# Antibody Fv design against a bacterial NADPH-dependent F420 reductase

This site on a bacterial NADPH-dependent F420 reductase posed a mixed chemical problem. A binder had to cover a nonpolar stretch of helix and strand while also accommodating loops with exposed backbone, prolines and charges of both signs.

Target sequence: MRIGILGCGHIGKTLVRTLSAAGHEVKVANSRGPETIPSDVLSSGGRAVNVEEAVKDVEALILSIPLNRIPNVAPMIASVPSDTVIIDTSNYYPARDNKIDAIEAGKVESVWVSEQLSRPIAKA

Starting Fv: VH: QVQLVQSGAEVKKPGSSVKVSCKASGYSISRSFINWVRQAPGQGLEWMGWIISILGIAYYNPKFKGRVTITADKSTSTAYMELSSLRSEDTAVYYCARYKSRSKMRYWGQGTTVTVSS VL: DIVMTQSPDSLAVSLGERATINCRSSQSFDNPKYPPSIEWYQQKPGQPPKLLIYKVSNRASGVPDRFSGSGSGTDFTLTISSLQAEDVAVYYCFHLFGSLYTFGGGTKVEIK

This is the structural model for those sequences.
């Protein structure tokens, strides 16, 4: 499969290695640029790219960024094909990351993400 | 070359569960989505959900949420669909289909007839 | 929820004539870079469905030229330009939106 990954924290790095080793075409991006992604992350394959390229021509797009950063990628995701599956692996850590008022008030995280992105989302 | 072989027909009582298997040969199920689609007698096709086996992530049609569980075993290249709390309206042929963006659902299993009757 | 409404429910067409099947979605899926993910499937009795058309208008491998797809916005069409005896089947539109997939209700095509 052609797979894009946004975010290169612990989960993102593991996904790049695992999916590349299984023979998938993997593109990974973070907010700092492809040059900041360590070469050992790509040891089983995959390419470090910018965000625009990571969402381009993919069958699945995996979000591995802090939950409060989801709105920041929404404009980029708006032009992703309607048949691209978006998978959210993001965790909500309000003590480390900023609070999200709707989630603090009881909204389910996956519903909130789906609303930010204006499409159905698979939660991991 | 690519084949999806499903488990045999089942007769079930209302309130029980059924688990249908779908074994892939000629490729590994870890390389694509597996979809489950059903068709009641004389009725149209109804999408139930999919799984990405390499990630263990499934997504379900909201109509079936809470009653359907889709799983996969990568070591045997087999996908499973389990439907619980069976009703007579769950009588149908159940298909698995491989989804891939360039071929979509080109490869289908032969279908598994599930009959729910008292 | 997305609803895909097919019309007509059944259609009788003379051999060699044009058959037209419509599919309407409950919402528009316009994208500036990509066509909507609309597919068409053919199903004959006792068989699993067969892919005919993907991405609105692309014929799948091995599908005869007489099958074509078109449409935009909420309205999509499958056309069989010259109906053959082997085209007697039920036809389904199918829509993919993110993680959610939806079949239309089907259109039965028969020889008049």
């Amino acid at each position: 499969m052609r797979i894009g990954i946004l975010g290169c924290g612990h989960i993102g790095k593991t996904l790049v290695r695992t999916l590349s080793a299984a023979g998938h075409e993997v593109k990974v991006a973070n907010s700092r640029g492809p040059e900041t992604i360590p070469s050992d992350v790509l040891s089983s394959g995959g390419r470090a790219v910018n965000v625009e390229e990571a969402v381009k021509d993919v069958e699945a797009l995996i979000l591995s960024i802090p939950l409060n950063r989801i709105p920041n990628v929404a404009p980029m995701i708006a032009s992703v094909p309607s048949d691209t599956v978006i998978i959210d692996t993001s965790n909500y850590y309000p003590a480390r990351d900023n609070k999200i008022d709707a989630i603090e008030a009881g909204k389910v995280e996956s519903v909130w993400v789906s609303e930010q992105l204006s499409r159905p989302i698979a939660k991991a | 070359q690519v084949q999806l072989v499903q488990s045999g027909a089942e007769v079930k009582k209302p309130g029980s569960s059924v688990k249908v298997s779908c074994k892939a040969s000629g490729y590994s199920i870890s390389r694509s989505f597996i979809n489950w689609v059903r068709q009641a007698p004389g009725q149209g096709l109804e999408w139930m959900g999919w799984i990405i086996s390499i990630l263990g992530i499934a997504y379900y049609n909201p109509k079936f949420k809470g009653r359907v569980t889709i799983t996969a075993d990568k070591s045997t290249s087999t996908a499973y669909m389990e439907l619980s709390s069976l009703r007579s309206e769950d009588t149908a042929v159940y298909y698995c289909a491989r989804y891939k963006s360039r071929s979509k659902m080109r490869y289908w299993g032969q279908g598994t007839t599930v009959t729910v009757s008292s | 929820d997305i609803v895909m409404t097919q019309s007509p429910d059944s259609l009788a067409v003379s051999l060699g004539e044009r058959a037209t099947i419509n599919c309407r979605s409950s919402q528009s899926f316009d994208n500036p870079k990509y066509p909507p993910s609309i597919e068409w499937y053919q199903q004959k009795p006792g068989q699993p469905p067969k892919l005919l058309i993907y991405k609105v208008s692309n014929r799948a491998s091995g599908v005869p030229d007489r099958f074509s797809g078109s449409g935009s916005g909420t309205d999509f069409t499958l056309t069989i330009s010259s109906l053959q005896a082997e085209d007697v089947a039920v036809y389904y539109c199918f829509h993919l939106f993110g993680s959610l997939y939806t079949f239309g209700g089907g259109t039965k095509v028969e020889i008049k």

All structures and binding effects described here came from computation, not measurement. Residues are numbered sequentially along each chain, not by an antibody convention. Binder residues are labelled heavy-chain or light-chain, and all others belong to the target. Each mutant was built on and compared with the template, the best design up to that point.

Mutant 1. With light-chain S37P, the predicted hold on the target was essentially unchanged. Serine had hydrogen-bonded to Ser82 and Asp83, whereas proline, which has no donor, only rested against them. New hydrogen bonds elsewhere may have compensated. The template was kept.

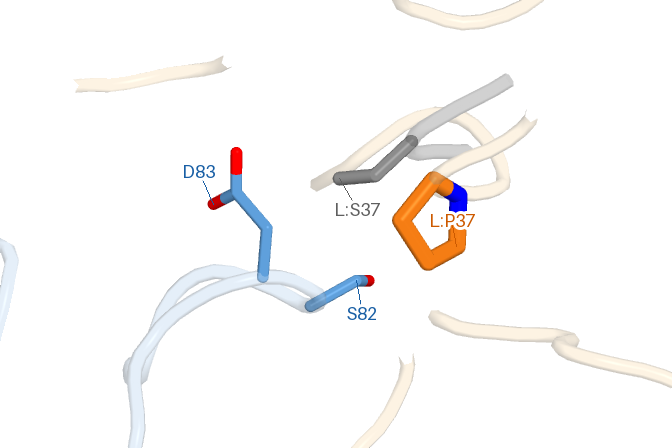
Light-chain S37P beside Ser82 and Asp83, with the old side chain gray, the new one orange and target residues blue. Each close-up shows one of several predicted models, with close polar atoms joined by dashes; only those that persist from model to model count as bonds in the text.

Mutant 2. Heavy-chain I52F/K100Q improved predicted binding and became the template. In CDR-H2, isoleucine had only grazed Ile87, while phenylalanine packed against Met1, Ile3, His24 and Ile87. In CDR-H3, glutamine brushed Met1 and Glu59, where lysine had made no steady contact. Filling a largely nonpolar hollow was the likelier benefit, although neither replacement was tested alone.

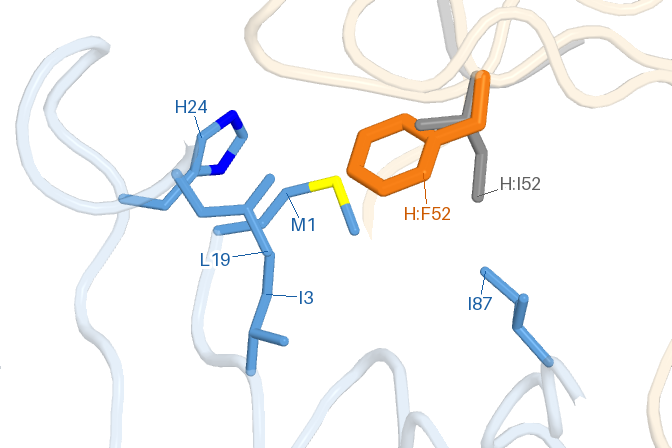
Heavy-chain I52F among Met1, Ile3, Leu19, His24 and Ile87.

Mutant 3. Prediction placed heavy-chain Y59V/K104N far below the template. Valine touched Ala124 instead of tyrosine's partners, Ile121 and Ala122, and neutral asparagine gave up lysine's salt bridge to Asp83. The Fv adopted a different pose, which either loss could have caused.

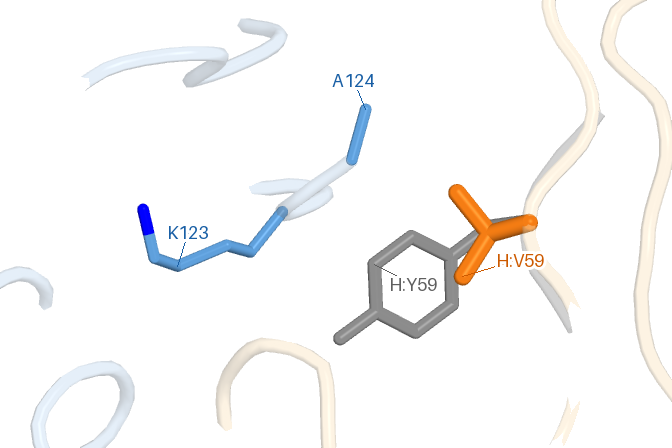
Heavy-chain Y59V near Lys123 and Ala124, with the template laid onto the new pose.

Mutant 4. Against the template, heavy-chain R31W/Y59H lowered predicted affinity. Tryptophan packed on Ala22, which arginine had only skimmed, but the smaller, more polar histidine kept Ala122 and lost Ile121. Heavy-chain Phe52 also slipped off Ile3 and Ile87, so the nonpolar packing lost may have outweighed that gained.

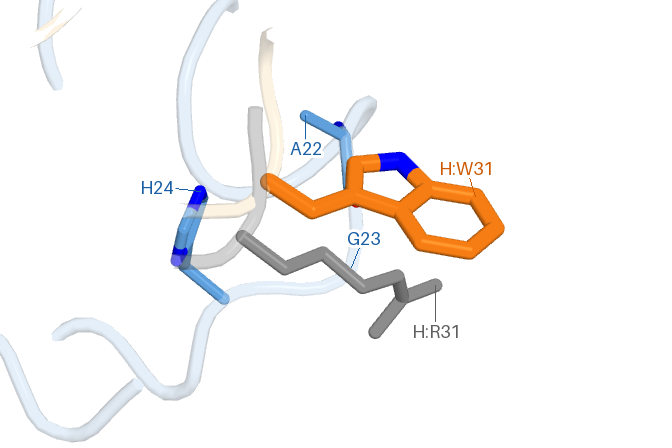
Heavy-chain R31W beside Ala22, Gly23 and His24.

Mutant 5. With heavy-chain L55K and light-chain L96F, the predicted hold loosened greatly. The leucines had packed on Leu15 and Leu19, and on Asp83, respectively. No reliable pose emerged, so new contacts could not be read. A charge among nonpolar side chains was a plausible cause, but the bulkier phenylalanine could also have contributed.

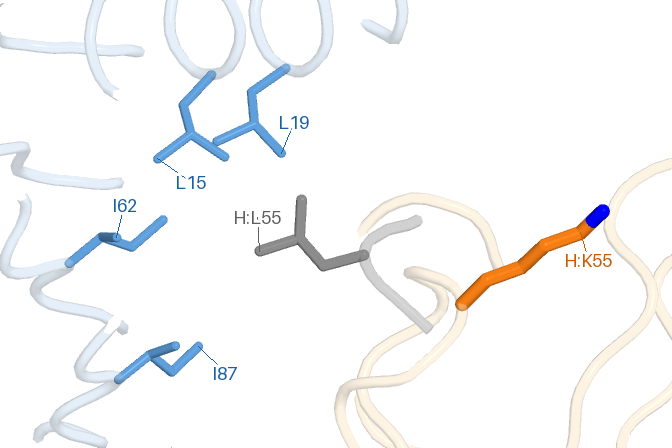
Heavy-chain L55K, laid onto the template's pose, near Leu15, Leu19, Ile62 and Ile87.

Mutant 6. Heavy-chain S101K with light-chain S99F impaired predicted binding. Lysine still lay against Glu59 but lost serine's backbone hydrogen bond and formed no salt bridge. Phenylalanine packed on Pro120, Ile121 and Ala122, which serine had scarcely met. Heavy-chain Leu55 and Tyr59 lost packing, however, suggesting that the added bulk displaced existing contacts.

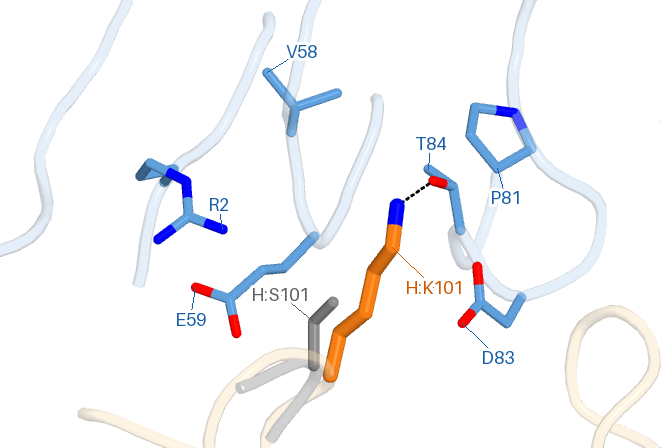
Heavy-chain S101K near Arg2, Glu59 and Asp83.

Mutant 7. Heavy-chain Y59I with light-chain F97V was predicted to fall far below the template. The tyrosine had covered Ile121 and Ala122, and the phenylalanine Arg119 and Pro120. The mutant had no dependable pose, perhaps because shorter, branched side chains could not stand in for the rings along this segment.

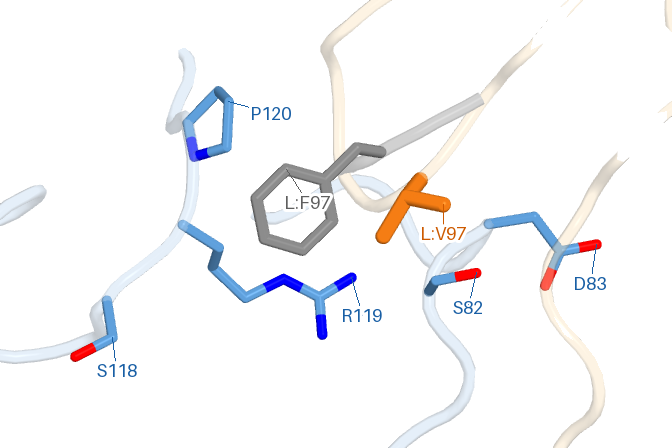
Light-chain F97V, laid onto the template's pose, near Ser82, Arg119 and Pro120.

Mutant 8. Heavy-chain R31Y/I54V kept predicted affinity near baseline and was not adopted. Tyrosine, like arginine, made only glancing contacts around Ala22 and His24. Valine retained Leu19 but lost isoleucine's contacts with Thr18 and Ala22, while light-chain Ser99 gained a hydrogen bond to the Ile86 backbone. This edge of the interface seemed fairly tolerant.

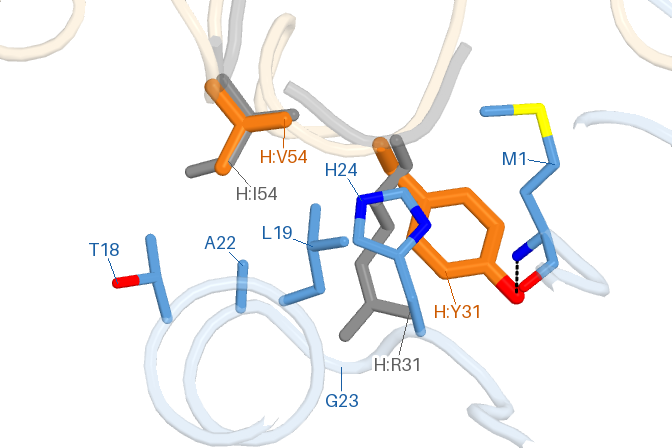
Heavy-chain R31Y/I54V near Thr18, Leu19, Ala22 and His24.

Mutant 9. With light-chain L96R, the predicted hold tightened, and this mutant became the template. Leucine in CDR-L3 had merely packed against Asp83. Arginine preserved that packing and added a salt bridge, so the gain from this single replacement probably came from pairing the carboxylate with a positive charge.

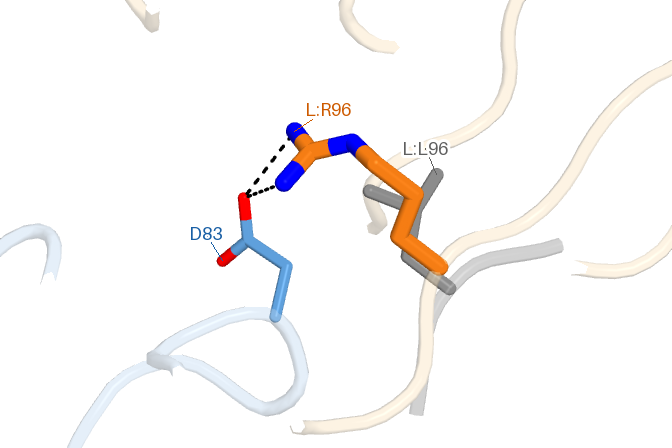
Light-chain L96R beside Asp83.

Mutant 10. Light-chain G98R severely impaired predicted binding. Arginine kept glycine's backbone hydrogen bond to Ser82 and added another bond, but brought its charge close to Arg119. Light-chain Phe97 lost Arg119, and light-chain Leu100 lost Pro120. Crowding of this close backbone approach was a likely cause, perhaps worsened by repulsion.

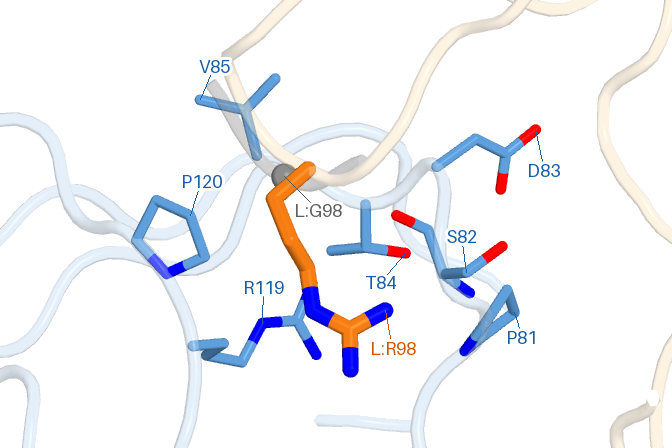
Light-chain G98R near Ser82, Arg119 and Pro120.

Mutant 11. Prediction placed heavy-chain Q100G with light-chain S99F below the template. Glycine gave up glutamine's slight contact with Met1. Phenylalanine exchanged serine's hydrogen bond to the Ala122 backbone for packing on Pro120 through Ala122. Heavy-chain Phe52 and Leu55 lost nonpolar contacts, hinting again that a ring here disturbed packing elsewhere.

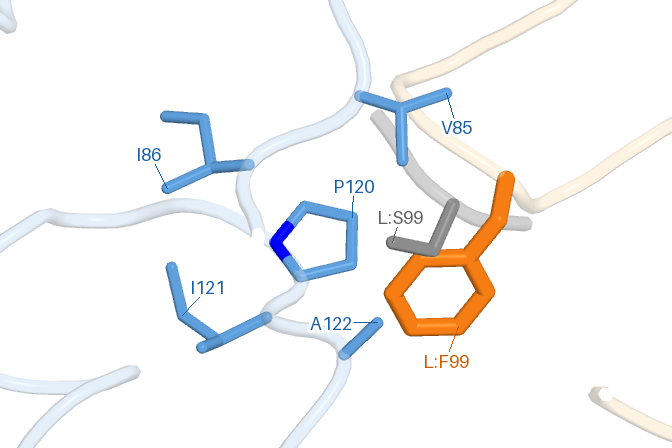
Light-chain S99F beside Pro120, Ile121 and Ala122.

Mutant 12. Heavy-chain I57V with light-chain F97W raised predicted affinity, and both were carried forward. Valine kept isoleucine's contact with Ala124 and added Ile87. Tryptophan met the same residues as phenylalanine: Ser82, Arg119 and Pro120. Its broader ring may have covered them better, but the two effects were not separated.

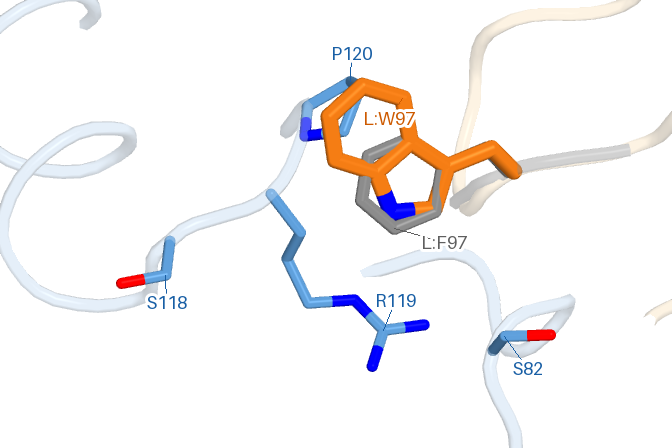
Light-chain F97W against Ser82, Arg119 and Pro120.

Mutant 13. With heavy-chain Y99S/M105S, the predicted hold tightened, giving a new template. Neither position contacted the target steadily before or after, so direct contacts did not explain the result. Smaller side chains may have let CDR-H3 resettle. Heavy-chain Ser101 gained a hydrogen bond to Asp83 and heavy-chain Leu55 reached Ile87, although light-chain Arg96 lost its salt bridge and heavy-chain Arg102 approached Arg2.

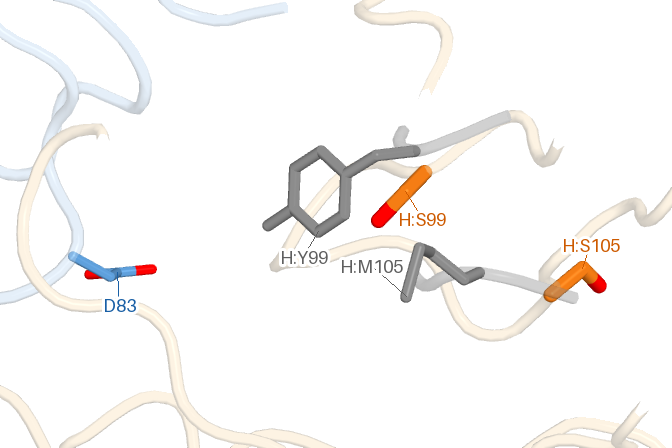
Heavy-chain Y99S/M105S, shown with Asp83.

Mutant 14. Heavy-chain W50K with light-chain G98T greatly impaired predicted binding. Tryptophan had packed on Val85 and Ala122, whereas lysine hardly reached Val85. Threonine kept glycine's backbone bond to Ser82 and touched Pro120, but heavy-chain Arg102 and light-chain Arg96 lost contacts with Asp83. Both the missing ring and the added bulk could have mattered.

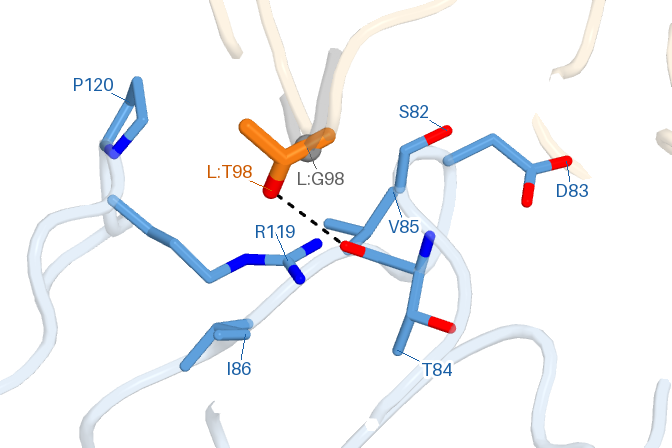
Light-chain G98T near Ser82, Asp83 and Pro120.

Mutant 15. Heavy-chain L55D with light-chain G98A ranked far below the template in predicted binding. Leucine had packed on Ile87 and glycine had bonded to the Ser82 backbone, but the mutant could not be placed with confidence. A carboxylate probably suited the nonpolar patch poorly, and even a methyl group may have crowded the glycine's position.

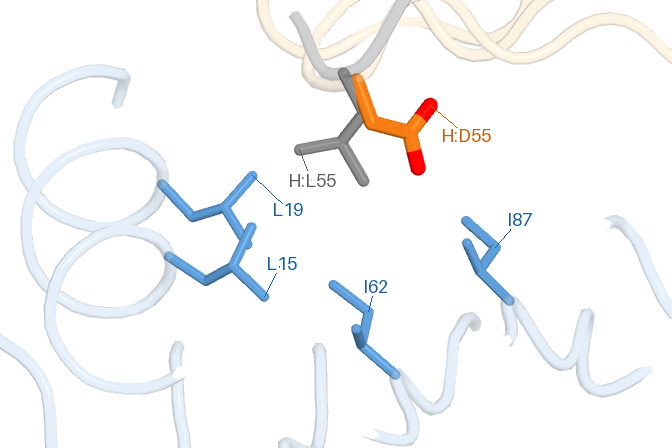
Heavy-chain L55D, laid onto the template's pose, near Leu15, Leu19, Ile62 and Ile87.

Mutant 16. Against the template, light-chain N31Y/S99W sharply lowered predicted affinity. Tyrosine lost asparagine's hydrogen bond to the Ser79 backbone and only grazed Ala78. Tryptophan packed on Pro120 through Ala122, which serine had just brushed. Heavy-chain Trp50, Phe52 and Tyr59 each lost a contact, so the new ring may have competed with established ones.

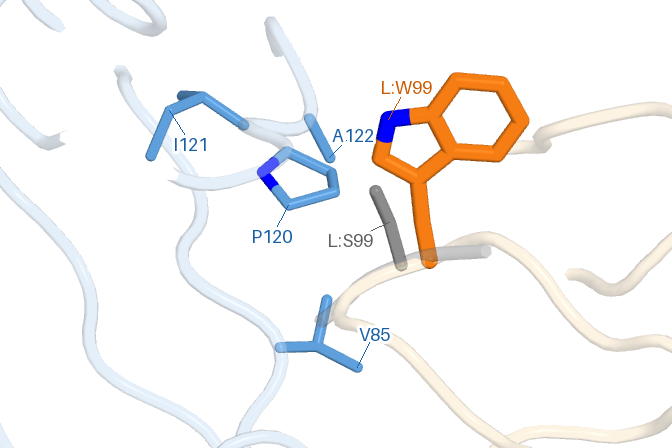
Light-chain S99W beside Pro120, Ile121 and Ala122.

Mutant 17. With heavy-chain Q100Y and light-chain G98N, the predicted hold loosened greatly. Tyrosine packed on Met1 as glutamine had. Asparagine kept glycine's bond to Ser82 and added contacts with Arg119 and Pro120, but light-chain Phe29, Asn31 and Trp97 each lost a contact. This was again consistent with too little room for a side chain.

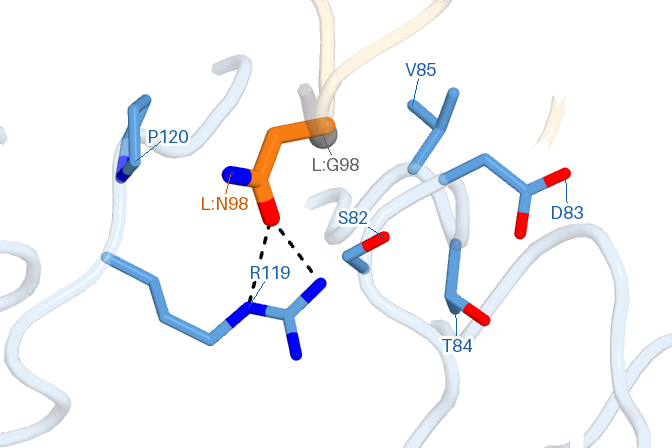
Light-chain G98N near Ser82, Arg119 and Pro120.

Mutant 13 was the best design overall, with a confidently modelled interface and far better predicted binding than the start. It carried heavy-chain I52F/I57V/Y99S/K100Q/M105S and light-chain L96R/F97W.

Final Fv: VH: QVQLVQSGAEVKKPGSSVKVSCKASGYSISRSFINWVRQAPGQGLEWMGWIFSILGVAYYNPKFKGRVTITADKSTSTAYMELSSLRSEDTAVYYCARSQSRSKSRYWGQGTTVTVSS VL: DIVMTQSPDSLAVSLGERATINCRSSQSFDNPKYPPSIEWYQQKPGQPPKLLIYKVSNRASGVPDRFSGSGSGTDFTLTISSLQAEDVAVYYCFHRWGSLYTFGGGTKVEIK

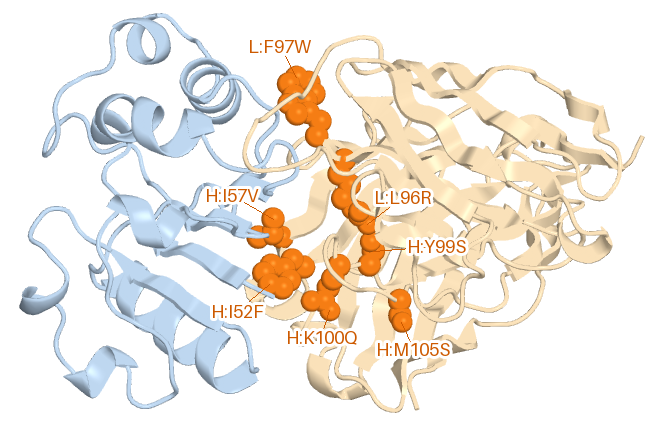
The final complex, with the target pale blue, the binder pale orange and side chains that differ from the start as orange spheres.

The predictions favored nonpolar cover for the patch around Met1, Ile3, Leu19, Val85 and Ile87, with rings at heavy-chain 33, 50 and 52 and aliphatic side chains at heavy-chain 54, 55 and 57. Along Arg119 through Ala122, they favored heavy-chain Tyr59 and light-chain Trp97. Asp83 was best met by positive charges and hydrogen-bond donors, supplied by heavy-chain Ser101 and Arg102 and light-chain Lys55 and Arg96. Light-chain Asn31 and Gly98 bonded to the target's backbone, and small side chains were preferred at heavy-chain 99 and 105 as a pair.

The predictions argued against any tested substitute for light-chain Gly98, large rings at light-chain 99, charges at heavy-chain 50 or 55, and smaller residues at heavy-chain 59. Apart from G98R, these warnings rested on paired replacements and so remain less certain.